Mutating a minibinder against a DUF4351 domain-containing protein

The target was a DUF4351 domain-containing protein from Mycobacteriales, possibly a single domain of it. The modelled site lay on its helices and mixed small, hydrophobic and charged residues.

Target sequence: MTTAERIEARGEARGEARGLATALLQVLTFKFGRPPAWVANQVRLAPAAQVVEWTTLALSSATLEDVFTEPVVEGSASG

Starting binder, 67 residues in three helices: SQYYRLYRNIARNLLREGESRRVTVSILRRILDLFREAARRASPGARETIRRAVRDFRAAYEEFRRQ

Predicted starting complex, target first:
Amino acid sequence: MTTAERIEARGEARGEARGLATALLQVLTFKFGRPPAWVANQVRLAPAAQVVEWTTLALSSATLEDVFTEPVVEGSASG
Amino acid sequence: SQYYRLYRNIARNLLREGESRRVTVSILRRILDLFREAARRASPGARETIRRAVRDFRAAYEEFRRQ
């Protein structure tokens, strides 16, 4: 296995994760309307397994809040 | 038909971002499998809606593969 083959395989895995995130965001938009930016950020940063879980929940949930809980930002100080 | 357009738009966005066709097909198949699993886990009230989405996704998937 060459280094180029390793880089190519890793790139395909990244594309898959990005594609799953894109798909979830479109499901959310279709069902609940455009999601807030913090939801989009969480989806794009999450590993594929988490995105799969959220997609499953989104399909069976009545509201966005059933799938995503807005984080409490108390004590999160940044200077 | 809304779900058909949703699936098609996912494919177009992936290609626009530079993903290969092979990777795009792989991602589309995985999304289809996710919706099938969701249909199995859904309450009876939601299950019909999700099964319709699966049917539309499968149709769009097969059409994309032929191209």

Every structure and outcome here came from computational prediction, and none was confirmed by experiment. Each candidate was built from and compared with the incumbent, the best design up to that point. Target residues are marked as such, and all others belong to the binder.

Candidate 1 was Glu17Trp, in helix 1. The starting binder had no reliable placement on the target, so the partners of Glu17 were unknown. What the mutation did to predicted binding was weaken it, and it was dropped. The variant could not be placed reliably either, leaving no contacts to explain the result.

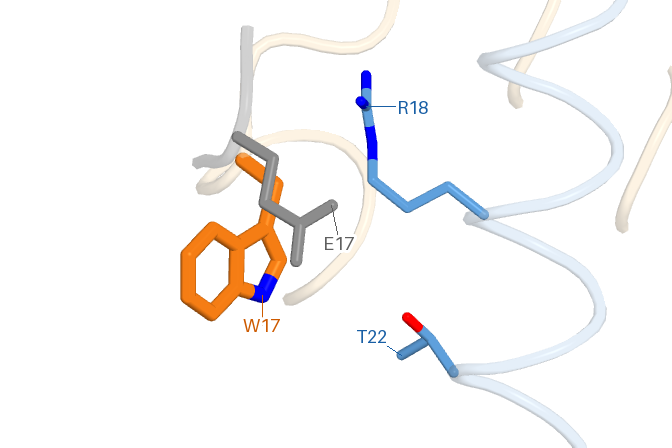
Glu17Trp near target Arg18 and Thr22, with the old side chain gray, the new one orange and target residues blue. Dashes in these pictures mark polar contacts in a single prediction; the description keeps to bonds found in a majority of the models.

Candidate 2 was Asn13Arg + Asp56Glu, in helices 1 and 3, again at positions with unknown partners. The consequence was stronger predicted binding, and it became the incumbent. The binder now had a defined placement, with Arg13 against target Thr22 and Glu56 making no consistent contact. The long arginine may have helped by reaching the target helix, but neither mutation was tested alone.

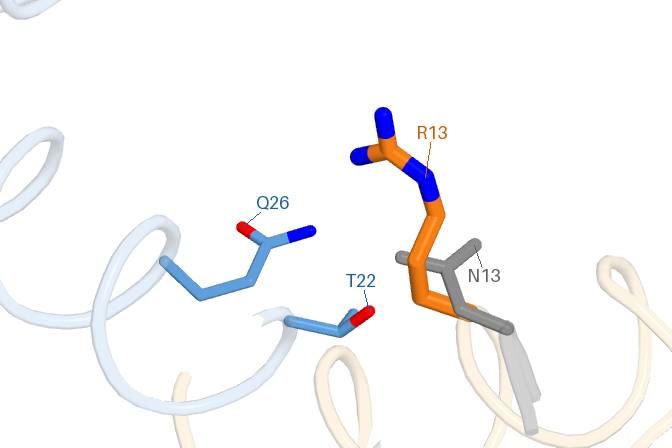
Asn13Arg with target Thr22 and Gln26.

Candidate 3 was Leu14Thr + Phe35Lys. Leu14 in helix 1 lay against target Gly19 and Thr22, and Phe35 in helix 2 against target Leu59. Once both mutations were made, the binder was predicted to grip far more loosely than the incumbent, and the pair was discarded. The defined placement was gone. Making two hydrophobic contact residues polar probably removed important nonpolar burial, though their shares could not be separated.

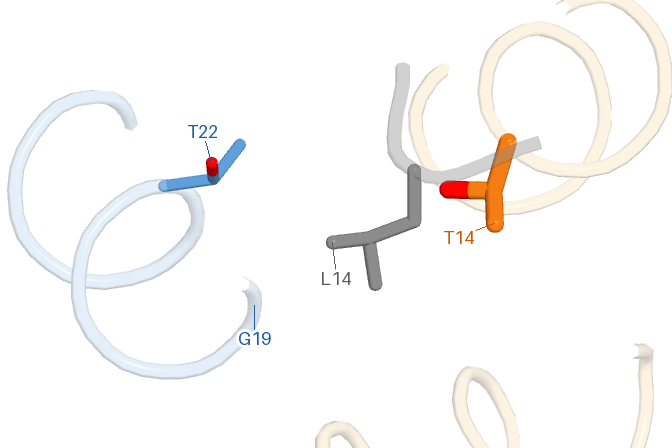
Leu14Thr, overlaid on the earlier design's pose, with target Gly19 and Thr22.

Candidate 4 was Ile27Val, in helix 2, where the isoleucine touched target Glu16, Gly19 and Leu20. For this mutation, predicted binding was far higher, and it was carried forward. Valine kept the same partners with one carbon fewer. The smaller branched side chain probably fitted better where the helices came close, over a target glycine.

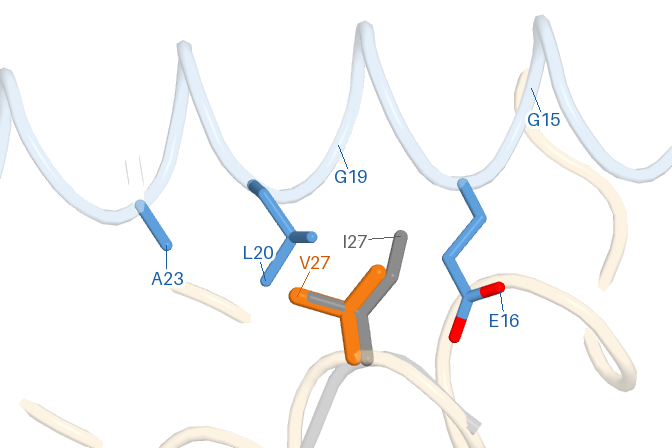
Ile27Val with target Glu16, Gly19 and Leu20.

Candidate 5 was Glu19Asp, in the loop after helix 1. The glutamate rested on target Gly15 and formed a salt bridge with target Arg18. With aspartate there, predicted affinity fell, so Glu19 stayed. The shorter acid kept the salt bridge and no longer reached target Gly15, but these contacts alone did not establish a cause.

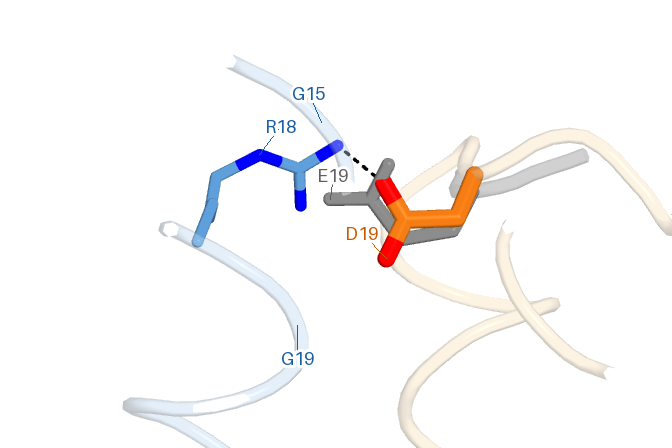
Glu19Asp with target Gly15, Arg18 and Gly19.

Candidate 6 was Val27Leu, replacing the valine seated on target Glu16, Gly19 and Leu20. Its effect was to weaken predicted binding greatly, and valine was retained. Leucine touched only target Glu16. Arg22 lost its salt bridge to target Glu12, Val23 its contact with target Gly15, and Ser26 its hydrogen bond to target Glu16, while Ile50 gained contact with target Leu59. The longer, differently branched side chain probably levered the start of helix 2 away.

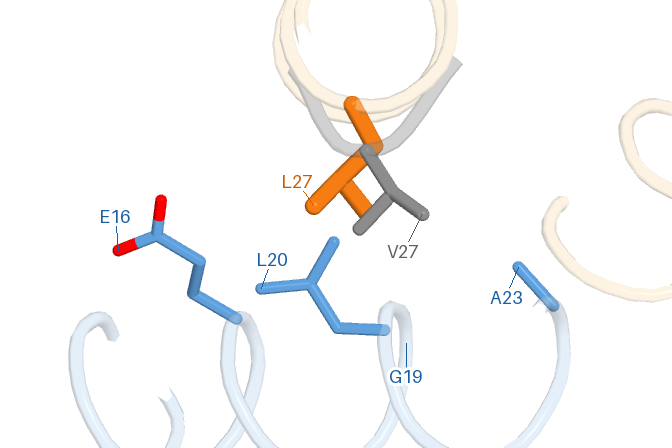
Val27Leu with target Glu16, Gly19, Leu20 and Ala23.

Candidate 7 was Val23Leu, early in helix 2, where valine lay on target Gly15. The predicted consequence was weaker binding, and the incumbent stood. Leucine reached target Glu16 as well as Gly15, but the hydrogen bond from Ser26 to that glutamate disappeared. The extra bulk may have disturbed this polar pairing.

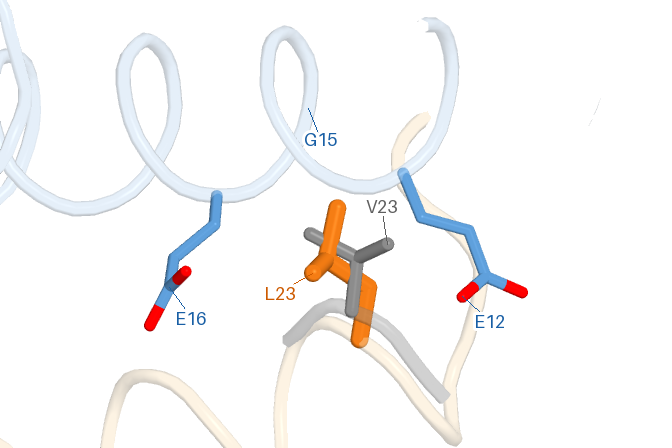
Val23Leu with target Glu12, Gly15 and Glu16.

Candidate 8 was Leu34Ala, in helix 2, where leucine met target Val52 and Thr55. Once it was made, the modelled grip was tighter, and this became the incumbent. Ala34 sat against target Thr55 and Thr56, with a backbone hydrogen bond to the latter. Arg13 gained contact with target Gln26, Phe35 with target Thr55, and Glu37 with target Thr56, although Glu17 lost a hydrogen bond to target Thr22. Removing bulk seemed to let helix 2 settle closer.

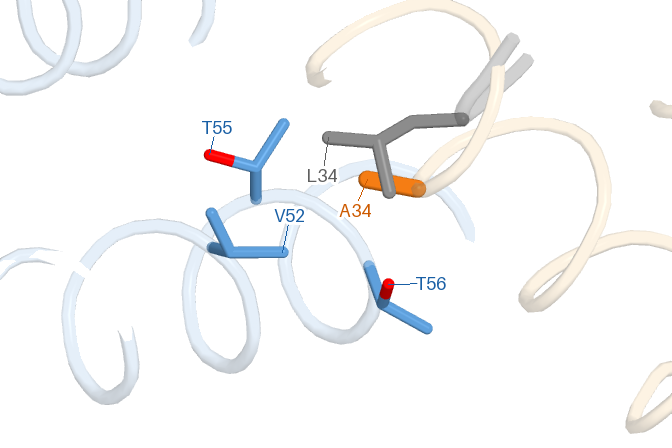
Leu34Ala with target Val52, Thr55 and Thr56.

Candidate 9 was Asn9His + Ile10Gln, in helix 1. Asn9 grazed target Gln26, while Ile10 lay against target Ala23 and Gln26. For this pair, computed binding was lower, and neither was kept. His9 remained marginal, and Gln10 touched only target Ala23. Arg13 came off target Gln26 and Leu14 off target Gly19 and Thr22, though Arg30 reached target Val52. A polar amide at position 10 may have unseated helix 1, but it was not tested separately.

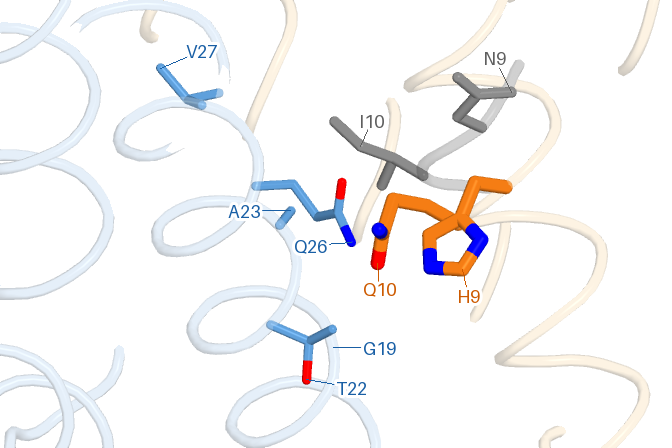
Asn9His + Ile10Gln with target Thr22, Ala23 and Gln26.

Candidate 10 was Arg13Lys + Glu19Arg. Arg13 touched target Gln26, and Glu19 met target Gly15 and paired with target Arg18. With both mutations, expected affinity held about steady, and the incumbent stayed. Lys13 touched target Thr22 and Gln26, while Arg19 kept target Gly15 without the salt bridge. Glu17 regained its hydrogen bond to target Thr22, and Leu6 left target Val27. Either the bridge mattered little or the changes offset each other.

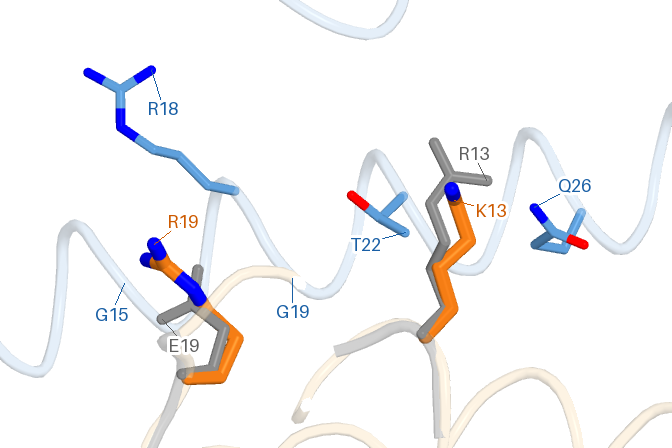
Arg13Lys + Glu19Arg with target Gly15, Arg18, Thr22 and Gln26.

Candidate 11 was Gln2Glu, at the start of helix 1, where glutamine leaned on target Phe30. The mutation left predicted binding about as it was and was not adopted. Glutamate made the same contact, suggesting that the similar shape sufficed regardless of charge.

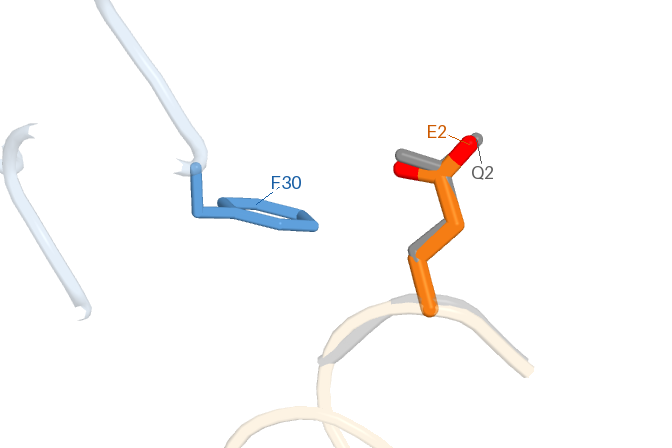
Gln2Glu with target Phe30.

Candidate 12 was Tyr3Leu, removing a helix 1 ring that touched target Phe30 and Leu59. The consequence was essentially preserved binding in the prediction, and tyrosine stayed. Leucine had no consistent target contact, while Arg30 gained packing against target Glu16. The ring appeared dispensable.

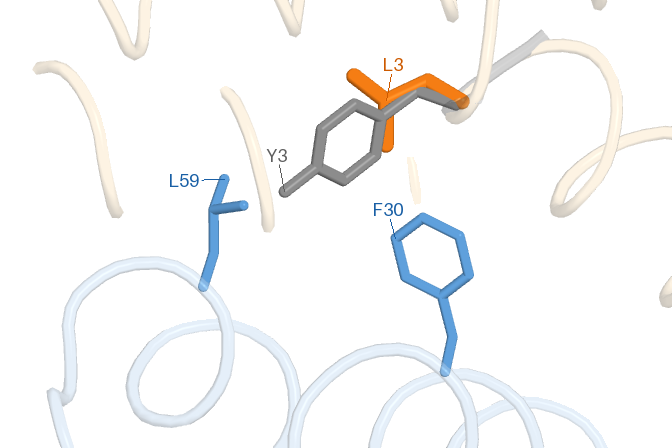
Tyr3Leu with target Phe30 and Leu59.

Candidate 13 was Glu17Leu, at a helix 1 position that only brushed target Thr22. Once mutated, the binder was predicted to grip about as tightly as the incumbent, which remained. Leucine also just skimmed that threonine, so it probably buried little nonpolar surface.

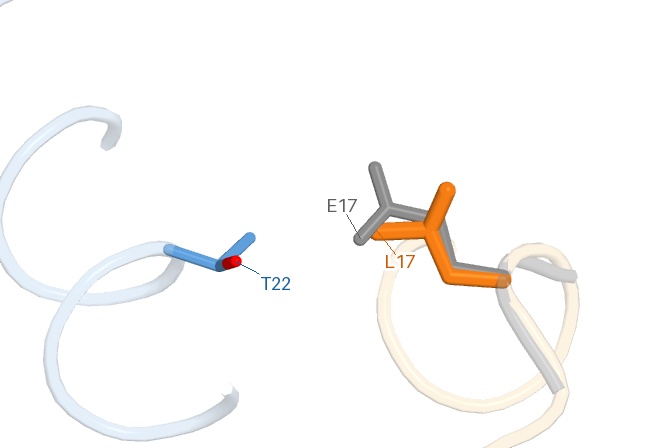
Glu17Leu with target Thr22.

Candidate 14 was Asn9Leu, where asparagine made glancing contact with target Gln26. For this mutation, modelled binding was about steady, and it was not kept. Leucine found no regular partner, consistent with a position at the edge of the interface.

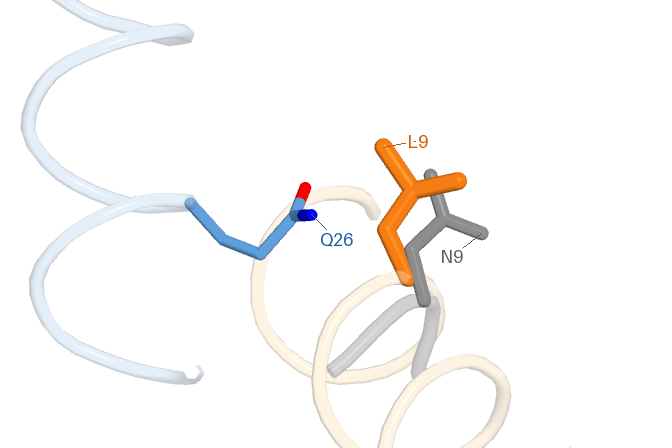
Asn9Leu with target Gln26.

Candidate 15 was Ala38Thr, in helix 2, where alanine faced target Thr56 and Leu59. With threonine in place, predicted affinity held roughly level, and alanine stayed. Thr38 kept both partners, added target Ser60 and hydrogen-bonded to the backbone of target Thr56, while Val23 lost contact with target Glu16. The new bond may only have repaid the cost of taking a hydroxyl out of water.

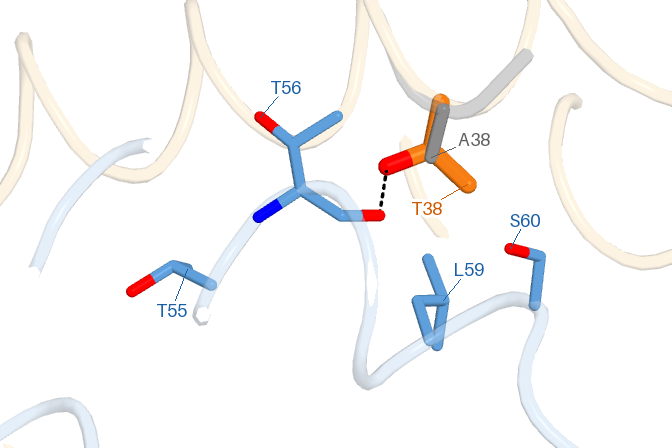
Ala38Thr with target Thr56, Leu59 and Ser60.

Candidate 16 was Glu37Tyr, in helix 2, where glutamate rested on target Thr56. It left computed binding much the same and was set aside. Tyrosine kept that contact, but Arg41 lost its salt bridge to target Glu53 and its contact with target Thr56, and Leu6 left target Val27. The ring perhaps compensated for what it displaced.

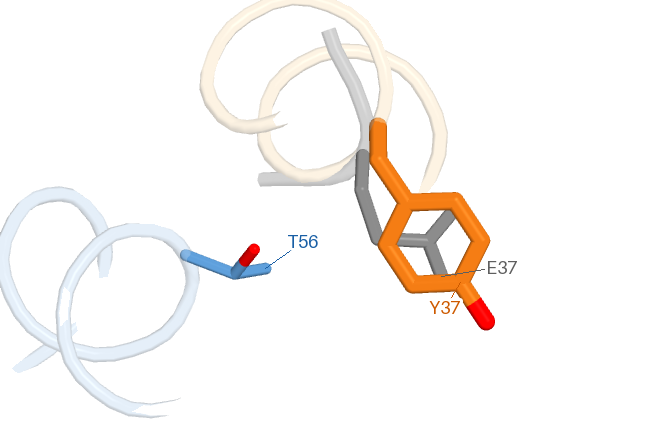
Glu37Tyr with target Thr56.

Candidate 17 was Ile31Gln + Ala34His, in helix 2. Ile31 touched target Ala23, and Ala34 lay on target Thr55 and Thr56. The predicted consequence was weakened binding, and both were dropped. Gln31 shifted to target Thr55, while His34 met target Val52 and hydrogen-bonded to target Thr56. Glu17 gained a hydrogen bond to target Thr22, but Arg13, Ala38 and Arg41 parted from target Gln26, Leu59 and Glu53, respectively. Renewed bulk at 34, polarity at 31, or both could have been responsible.

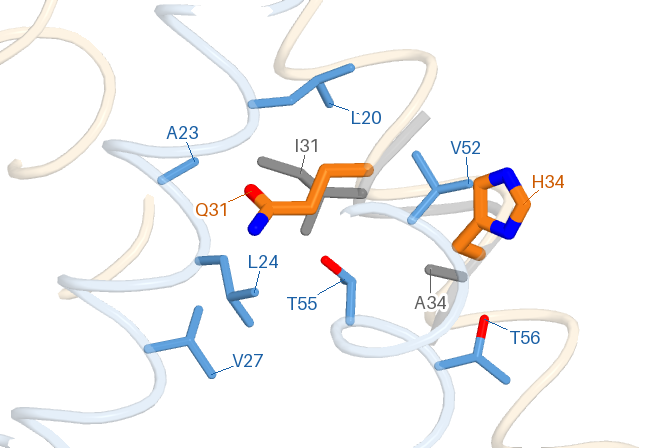
Ile31Gln + Ala34His with target Ala23, Val52, Thr55 and Thr56.

Candidate 18 was Glu19Thr, replacing the loop acid that touched target Gly15 and paired with target Arg18. With the binder carrying threonine, expected affinity held about steady, and the incumbent stayed. Thr19 made no consistent target contact. Both interactions therefore seemed dispensable, leaving the penalty for aspartate unexplained.

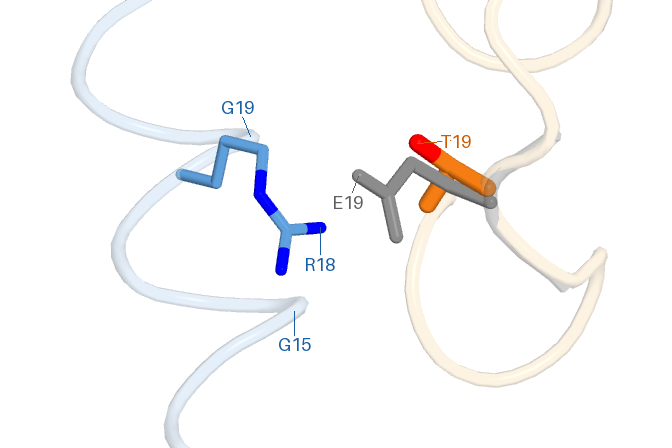
Glu19Thr with target Gly15, Arg18 and Gly19.

The best design overall was candidate 8, carrying Asn13Arg + Ile27Val + Leu34Ala + Asp56Glu. It had a confidently modelled interface and was predicted to bind far better than the start.

Final sequence: SQYYRLYRNIARRLLREGESRRVTVSVLRRILDAFREAARRASPGARETIRRAVREFRAAYEEFRRQ

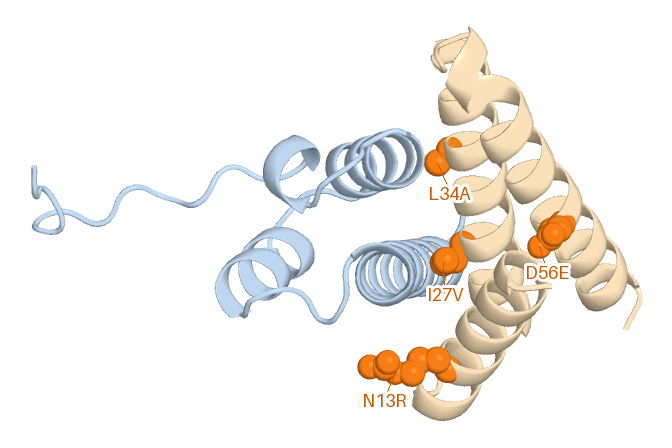
The final complex, with the target pale blue, the binder pale orange and side chains that differ from the start as orange spheres.

The predictions favored a close-fitting helix 2 with small side chains at two points: valine at 27, against target Glu16, Gly19 and Leu20, and alanine at 34, against target Thr55 and Thr56. They also favored keeping hydrophobic Ile10, Leu14, Ile31 and Phe35 over the surface formed by target Gly19, Ala23, Val27 and Leu59, and a long basic residue at 13, although all of that evidence came from paired mutations. At one end, Arg22 paired with target Glu12, and Ser26 and Arg30 with target Glu16, but these three were never mutated.

The changes to avoid, by these predictions, were leucine at 23, 27 or 34, aspartate at 19 and probably polar replacements in the hydrophobic patch. Positions 2, 3, 9, 37 and 38 tolerated the single mutations tried without gaining from them. Overall, the modelled target rewarded trimming side chains for a closer fit more than adding contacts.